User: The target is a MurR/RpiR family transcriptional regulator from Rhodobacterales, and the site spans helices, loops and a strand.

Target sequence: MGDDPWLMSDRLQEMRKEGSVDSAQLNQGLQLEIAALVGIYELAGSDEWHQEAKRLAKTEHVFVAGFQTERGLAQYFANQMQYLRDGVTLLDLAGGNFAEVLLTDHPAHLVIFEARRYSVLAKSLAEEARAAGVTVTLITDVFCDWGHDAADRVFAVPTQFNQFWDSTAQMASLSNLLIHSVFLQLGSEVVGRLNRIADLYGRFTGHVDRPARQGAKRTNDTEKSNRSEHDDS

Starting minibinder: GRRRRRRIEYLEKQLRNFKKYIKRALELGVSKEFLKEVVEEFFDRLFRNYRRDGKMRKILRRRRKEILKLLR

Backbone model:
């Protein structure tokens, strides 16, 4: 079939012929997304969700992977997790670190983002990781039929909201809420970590002409000699 | 056996979650006509996943009928 990408299908062409988005179509899509979001917040109250957040917070190594259009979600999730804790690695086929999860000698957990047009690599990675003793969570759409065979946990979300393209917005919403749940699982030191990261970014992104008067407290007297956090004096 | 029992449990979980989603969408005011299209597309996709599995297809037919009753 020369028009396998559904962008060129008769249905997609028909949507283009209609040409405009009217308020009734937008409203129905909006309400479907709200219904999906309600489901995500209900899932966030489940034991399965809390076990996942705890695993993400506590497992020594966390690996994150995504394929095709879900690569961006995986990158986002990994970046956000890296703000919260050490030991988070984004697996990247192009970067050649794909096998890292299979070679780890330490407790590890793998999160895979995958939606329709499932990559053979996603299923294979999940199966191989589990065979290597790595726990696997799959975040996917409601159509995935292989997830429970290949993963220890599956979170599925709706992706169809009357648009030309399946939407990953609800996978992103789930990711944000899960990241928040991980923050809540971590100890009070995570606040210090986040404050330090924000301070470092301030020095690199927009405050180059206002030198940090010192990394110490906000006192104006950083020049006072012999001041340390513990100050053996 | 045990693998097949887990597959059935997973499918029933998918179907329960989908039913909840449809109920919420109906309560939020999505038209019944539009929701029928959503339900049909969902089940068409699942029937393709289980082309050679008569038991799973029987479960799908039963749950499809149940969910469509919500939209009468």
């Amino acid at each position: 079939m020369g028009d396998d990408p559904w962008l060129m299908s008769d249905r997609l062409q028909e949507m283009r012929k209609e040409g405009s988005v009217d308020s009734a179509q937008l409203n129905q899509g909006l309400q479907l997304e709200i219904a999906a979001l309600v489901g995500i917040y209900e899932l966030a109250g489940s034991d399965e969700w809390h076990q996942e957040a705890k695993r993400l917070a506590k497992t020594e190594h966390v690996f994150v992977a995504g394929f095709q259009t879900e690569r961006g979600l995986a990158q986002y999730f990994a970046n956000q997790m890296q703000y919260l804790r050490d030991g988070v690695t984004l697996l990247d086929l192009a970067g050649g670190n794909f096998a890292e999860v299979l070679l780890t000698d330490h407790p590890a957990h793998l999160v895979i983002f995958e939606a329709r047009r499932y990559s053979v690599l996603a299923k294979s990675l999940a199966e191989e990781a589990r065979a290597a003793g790595v726990t696997v969570t799959l975040i996917t759409d409601v159509f995935c039929d292989w997830g429970h065979d290949a993963a220890d946990r599956v979170f599925a979300v709706p992706t169809q909201f009357n648009q030309f393209w399946d939407s990953t917005a609800q996978m992103a919403s789930l990711s944000n809420l899960l990241i928040h749940s991980v923050f809540l699982q971590l100890g009070s030191e995570v606040v210090g970590r986040l404050n330090r990261i924000a301070d470092l970014y301030g020095r690199f992104t927009g405050h180059v002409d206002r030198p940090a008067r010192q990394g110490a407290k906000r006192t104006n007297d950083t020049e006072k000699s012999n001041r340390s956090e513990h100050d053996d004096s | 056996g045990r693998r097949r029992r887990r597959r059935i449990e997973y499918l029933e979980k998918q179907l329960r979650n989908f039913k909840k989603y449809i109920k919420r969408a109906l309560e939020l005011g999505v038209s019944k006509e539009f929701l029928k299209e959503v339900v049909e597309e969902f089940f068409d996709r699942l029937f393709r996943n289980y082309r050679r599995d008569g038991k799973m297809r029987k479960i799908l037919r039963r749950r499809r009928k149940e969910i469509l009753k919500l939209l009468r």

How do they fit together?

Reply: All structures and binding outcomes here are computed, not measured. The binder's first helix lays Tyr21, Arg24 and Leu28 against the target helix around Ala35, while binder Tyr10 and Gln14 hydrogen-bond to the target loop spanning Val142 to Asp145. The second helix meets that same loop through binder Phe42, Arg45 and Asn49.

User: Is the effect of Tyr21Met on affinity positive, negative, or null?

Reply: Strongly negative, the predictions say. Binder Tyr21 rests against target Leu32, Ala35, Ala36 and Pro158 and hydrogen-bonds to the Leu32 backbone. The methionine design cannot be placed reliably, perhaps because a flexible chain fills this nonpolar patch less well than a broad ring.

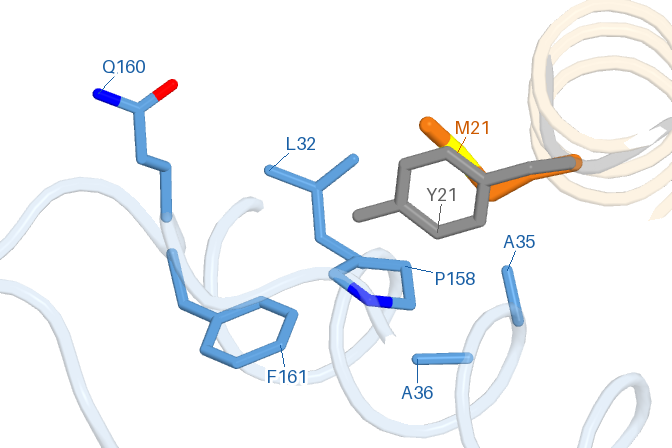
Tyr21Met is overlaid on the earlier pose near target Leu32, Ala35 and Pro158, with the old side chain gray, the new one orange and target residues blue. In every panel, a dashed line is a polar contact in that particular model; the text counts only contacts that most of the models share.

User: Rate Arg45Glu as a modification to binding.

Reply: Harmful, by prediction. Binder Arg45 touches target Phe143 and Arg116, so reversing its charge might seem to relieve a repulsion, yet no dependable pose emerges. Arginine's long chain may contribute more through packing than its charge costs. The starting design remains the current lead.

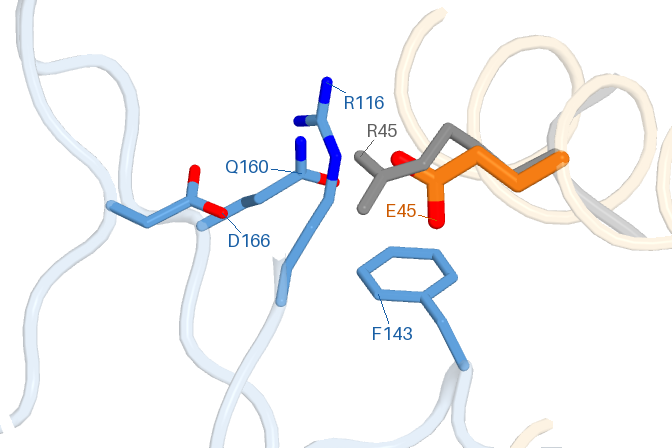
Arg45Glu is overlaid on the earlier pose beside target Arg116 and Phe143.

User: Is it correct to say that the Val30Ala design outperforms the current lead?

Reply: Yes, it is predicted to bind better and becomes the current lead. In the binder's connecting loop, Val30 leans on target Gln31 and Leu32. Alanine gives up Leu32, but its backbone and that of binder Leu28 now hydrogen-bond to target Gln31. The smaller side chain probably lets the loop settle differently.

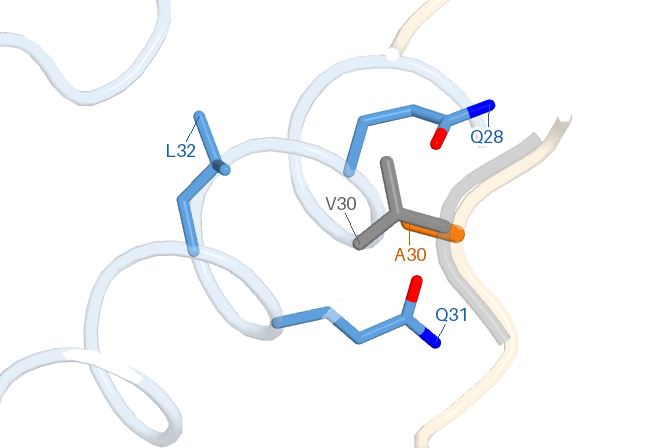
Val30Ala is shown with target Gln28, Gln31 and Leu32.

User: Say whether Arg7Lys with Tyr21Phe raises binding.

Reply: It doesn't; predicted binding is flat, and the pair is set aside. In the first helix, position 7 trades a salt bridge with target Asp149 for contact with His148. Binder Phe21 keeps tyrosine's packing without its hydrogen bond, while Tyr10 regains a bond to the target Cys144 backbone. This suggests that the ring at 21 matters more than the hydroxyl.

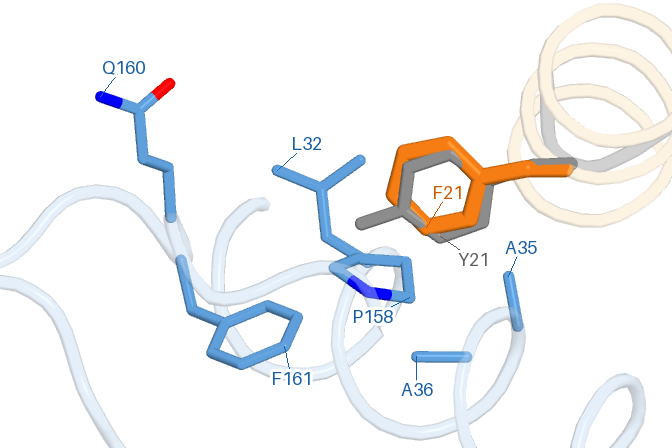
Tyr21Phe is shown among target Leu32, Ala35, Ala36 and Pro158.

User: What do Arg24Gln, Ala25Gln and Glu41Lys do to the strength of the complex?

Reply: They weaken it greatly in the predictions. In the current lead, binder Arg24 covers target Ala35 and Val38 and pairs with Glu42. Binder Ala25 grazes that same helix, and Glu41, in the second helix, grazes target Gln160. Lost charge pairing or crowding could be responsible, but there is no trustworthy pose to inspect.

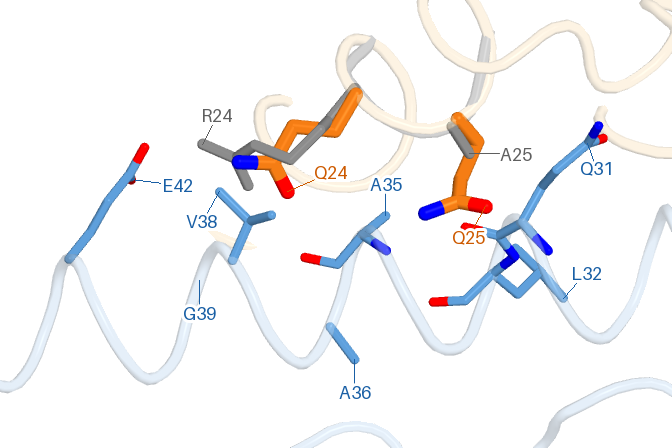
Arg24Gln and Ala25Gln are overlaid on the earlier pose near target Leu32, Ala35, Val38 and Glu42.

User: Is the effect of Arg3Lys with Ala30Glu positive, negative, or null?

Reply: Null, as modelled, so neither is kept. Binder position 3 only brushes target Asp149 either way. Binder Glu30 retains the backbone bond to target Gln31 and also reaches Gln28. Binder Tyr10 and Gln14 gain bonds to the target Cys144 backbone, but binder Leu28 loses its hold on target Gln31, so the changes may cancel.

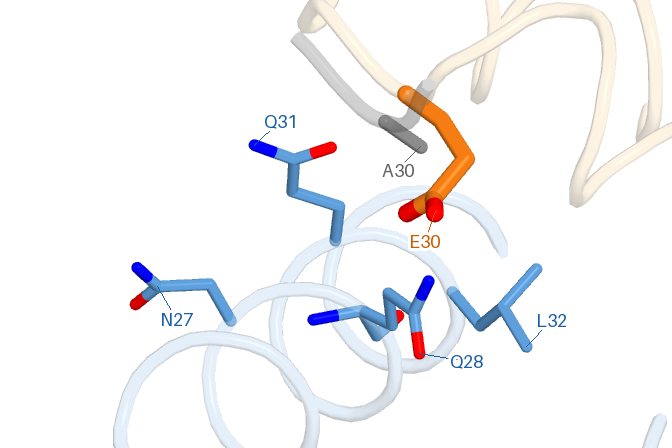
Ala30Glu is shown beside target Gln28 and Gln31.

User: How would you rate Gln14Trp with Val38Phe?

Reply: Harmful to predicted binding. Binder Gln14 hydrogen-bonds to the target Val142 backbone, whereas tryptophan lies against Val142, Cys144 and Asp145 without that bond. In the second helix, position 38 swaps a faint contact with target Leu32 for one with Gln160. Binder Tyr10 also loses target Val154. Added bulk apparently fails to repay these losses.

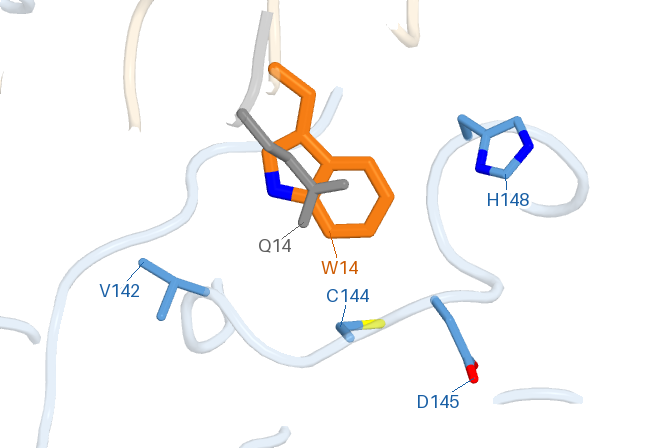
Gln14Trp is shown against target Val142, Cys144 and Asp145.

User: Does the design with Ala30Glu, Glu41Asp and Asn49His outperform the current lead?

Reply: No, it is predicted to underperform. Binder Glu30 again reaches target Gln28, and binder Asp41 gains a hydrogen bond to target Gln160. Histidine at 49 keeps asparagine's bond to the target Phe143 backbone but loses Asp145, and binder Leu28 no longer rests on target Gln31. The lost packing may outweigh the gains, though no single mutation can be blamed.

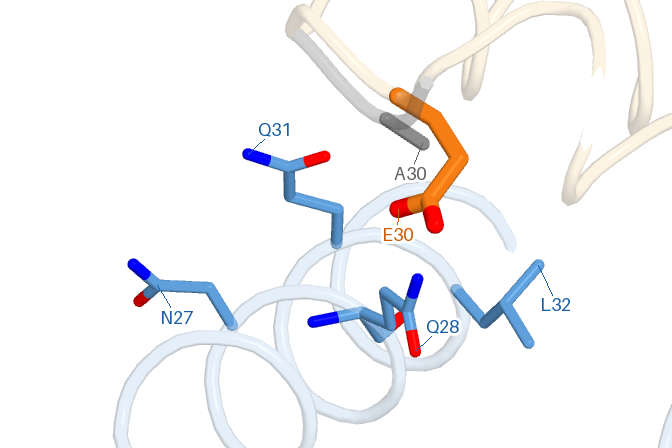
Ala30Glu is shown near target Asn27, Gln28, Gln31 and Leu32.

User: Say whether Arg7Lys with Leu46Gln raises binding.

Reply: It does in the predictions, and both join Val30Ala in the current lead. In the second helix, Leu46 hardly reaches target Val142 and Phe143, whereas glutamine hydrogen-bonds to the Val142 backbone. Binder Lys7 again exchanges target Asp149 for His148, and binder Tyr10 settles against target Cys144 and Asp145, bonding to the Cys144 backbone. An amide plausibly suits this loop's available backbone, although neither mutation is tested alone.

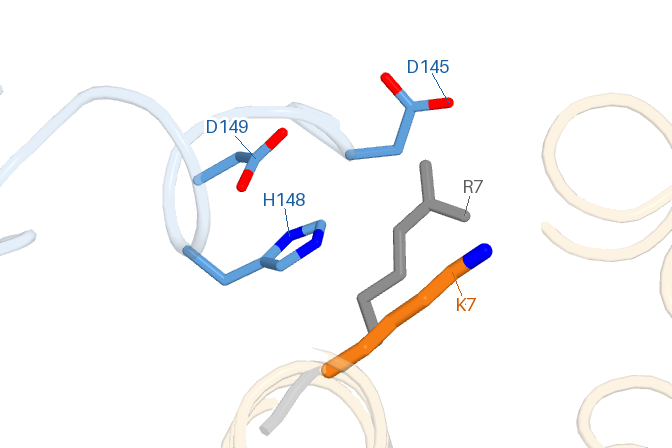
Arg7Lys is shown with target Asp145, His148 and Asp149.

User: What do Arg24Lys, Gly29Ser and Leu35Phe do to the complex?

Reply: They are expected to weaken it severely, leaving no reliable pose. Lysine keeps the charge of binder Arg24 but has less reach toward target Glu42. Binder Gly29, in the loop, and Leu35, in the second helix, only skim target Gln31 and Leu32, respectively. Replacing them might disturb the binder's own shape, but the contacts cannot settle the cause.

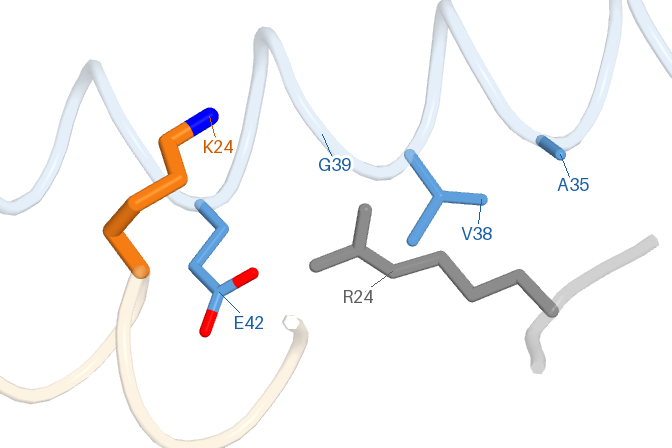
Arg24Lys is overlaid on the earlier pose by target Ala35, Val38 and Glu42.

User: Is the effect of Tyr21Ile positive, negative, or null?

Reply: Negative, with a large predicted loss. Isoleucine still meets target Ala35, Ala36 and Pro158 but misses Leu32, and binder Tyr10 loses packing against target Cys144 and Asp145. New contacts from binder Ala25 to target Leu32 and binder Ser31 to target Gln28 do not compensate. A short, branched chain seems unable to span this patch as a ring does.

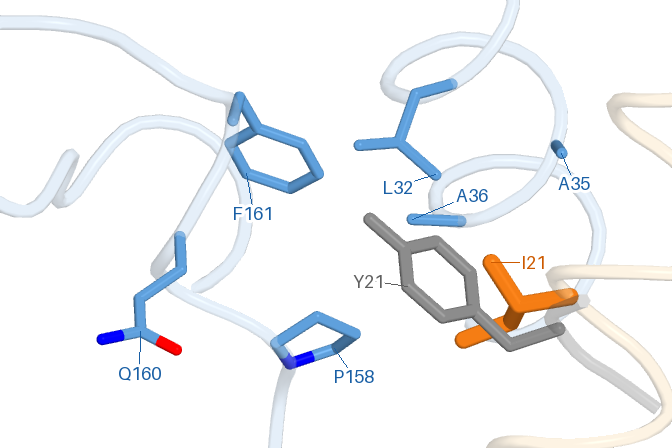
Tyr21Ile is shown among target Leu32, Ala35, Ala36 and Pro158.

User: Rate Gln14Leu together with Tyr21Phe.

Reply: Very harmful, as computed. Binder Leu14 touches target Val142 but cannot make glutamine's bond to the Cys144 backbone. Binder Phe21 preserves the ring's contacts, yet the pose shifts and Tyr10 loses packing against target Cys144, Asp145 and Gly147. Since Tyr21Phe is tolerated in an earlier pairing, suspicion falls on Gln14Leu, without proof.

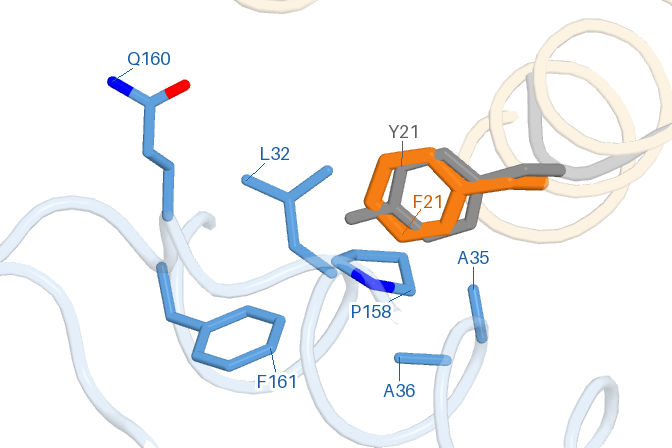
Tyr21Phe is shown beside target Leu32, Ala35 and Pro158.

User: Is it correct that Lys13Asn with Phe34Trp outperforms the current lead?

Reply: No, its modelled binding is weaker. Binder Lys13, in the first helix, forms a salt bridge with target Glu48, while the shorter, neutral asparagine finds no lasting partner. In the second helix, Phe34 meets target Gln28, Leu32 and Asn162, and tryptophan drops Leu32. Either loss could matter.

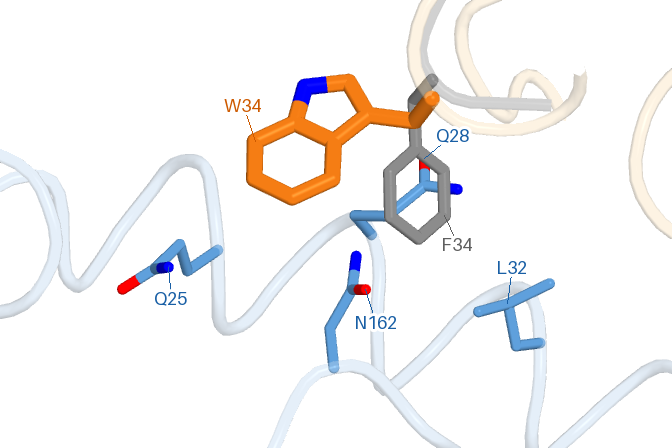
Phe34Trp is shown with target Gln28, Leu32 and Asn162.

User: Say whether Glu41Arg raises binding.

Reply: It doesn't; it lowers predicted binding. Binder Glu41 sits at the fringe of the interface, just within reach of target Arg11 and Gln160. Arginine puts a positive charge close to that of Arg11, so repulsion is the likely explanation.

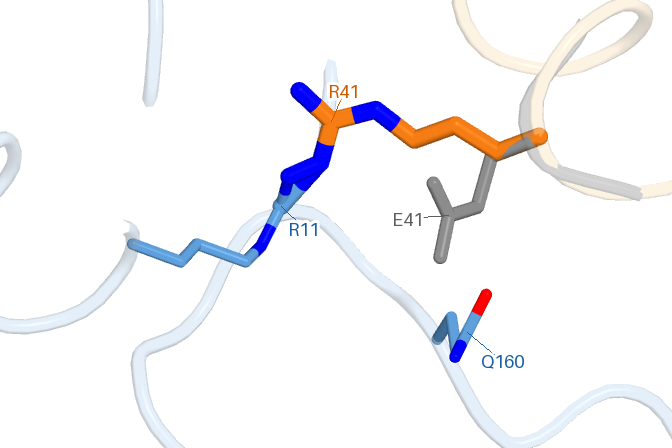
Glu41Arg is shown near target Arg11 and Gln160.

User: What does Asn49Glu do to the strength of the complex?

Reply: It weakens the modelled complex sharply, and no convincing pose remains. Binder Asn49 hydrogen-bonds to the target Phe143 backbone and rests against Asp145. A charged glutamate side chain cannot donate a hydrogen bond and would sit near that acidic residue, which probably makes it doubly unsuitable.

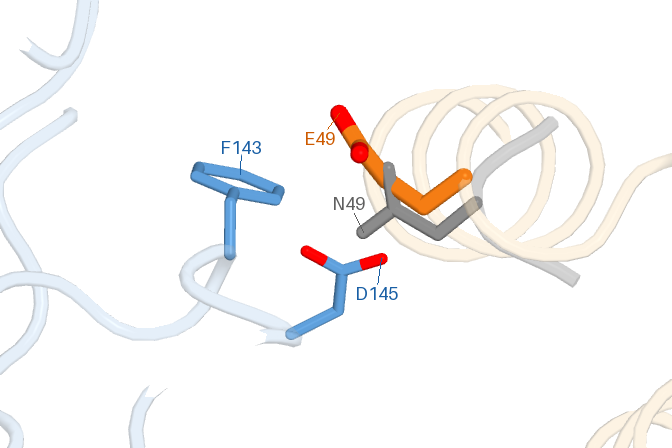
Asn49Glu is overlaid on the earlier pose beside target Phe143 and Asp145.

User: Is the combined effect of Arg24Tyr, Ser31Glu and Val38Tyr positive, negative, or null?

Reply: Positive, by prediction, and all three enter the current lead. Binder Tyr24 still covers target Ala35 and Val38, replacing the salt bridge to Glu42 with a hydrogen bond. The other two positions go from marginal to substantial contact. In the binder's loop, Glu31 lies against target Gln28 and bonds to it through its own backbone. Binder Tyr38 reaches target Leu32 and Gln160, bonding to the latter's backbone. Binder Tyr50 also picks up target Asp145. The broader interface probably explains the gain, which belongs to the group.

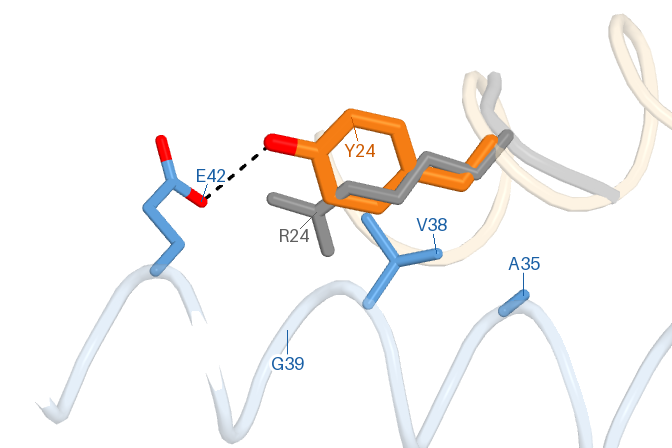
Arg24Tyr is shown along target Ala35, Val38, Gly39 and Glu42.

User: Rate the combination of Arg6Gln, Tyr21Ile and Gln46Met.

Reply: Harmful, the predictions indicate, so it is not kept. Position 6, in the first helix, scarcely meets target His148 either way. Binder Ile21 loses target Leu32 and Ala35, including the backbone bond, and binder Met46 trades the bond to target Val142 for packing against Phe143. Binder Gln14 loses its bond to target Cys144, and binder Tyr10 loses some packing. Both main patches appear to suffer.

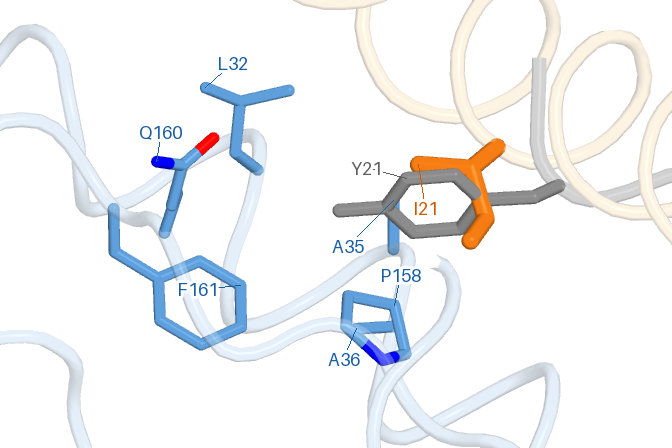
Tyr21Ile is shown near target Leu32, Ala35, Ala36 and Pro158.

User: Which design is best overall?

Reply: The one carrying Arg7Lys, Arg24Tyr, Val30Ala, Ser31Glu, Val38Tyr and Leu46Gln. It is predicted to bind far better than the start, with a confidently modelled interface.

Final sequence: GRRRRRKIEYLEKQLRNFKKYIKYALELGAEKEFLKEYVEEFFDRQFRNYRRDGKMRKILRRRRKEILKLLR

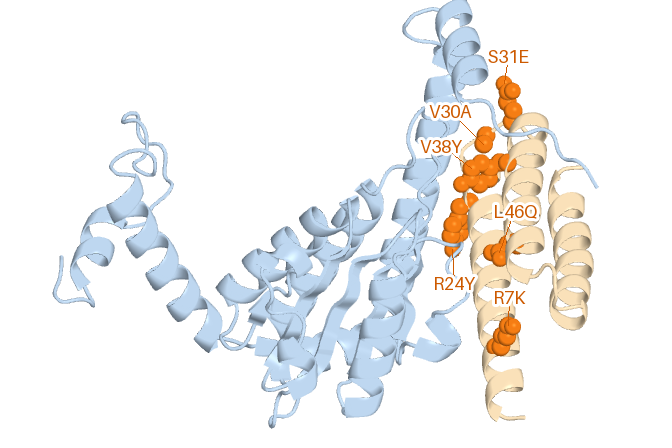
The final complex has the target in pale blue and the binder in pale orange, with side chains that differ from the start as orange spheres.

User: What does this target want from a binder?

Reply: The predictions favor aromatic cover over the target helix around Leu32 and Ala35. Binder position 21 is the clearest case: tyrosine serves, phenylalanine can be tolerated, and methionine and isoleucine fare badly. Binder Tyr24, Leu28, Phe34 and Tyr38 extend that cover, and alanine beats valine at 30, where the backbone can bond to target Gln31.

At the target loop from Val142 to Asp145, they favor side chains that hydrogen-bond to backbone: binder Tyr10 and the amides Gln14, Gln46 and Asn49, supported by packing from Phe42 and Arg45. Around the edge, binder Arg3, Lys13 and Lys20 pair with target Asp149, Glu48 and Glu42, respectively.

They disfavor glutamate at binder positions 45 and 49 and arginine at 41. Less certainly, because the evidence comes from combined mutations, they also argue against trading the amides at 14 and 46 for hydrophobic side chains.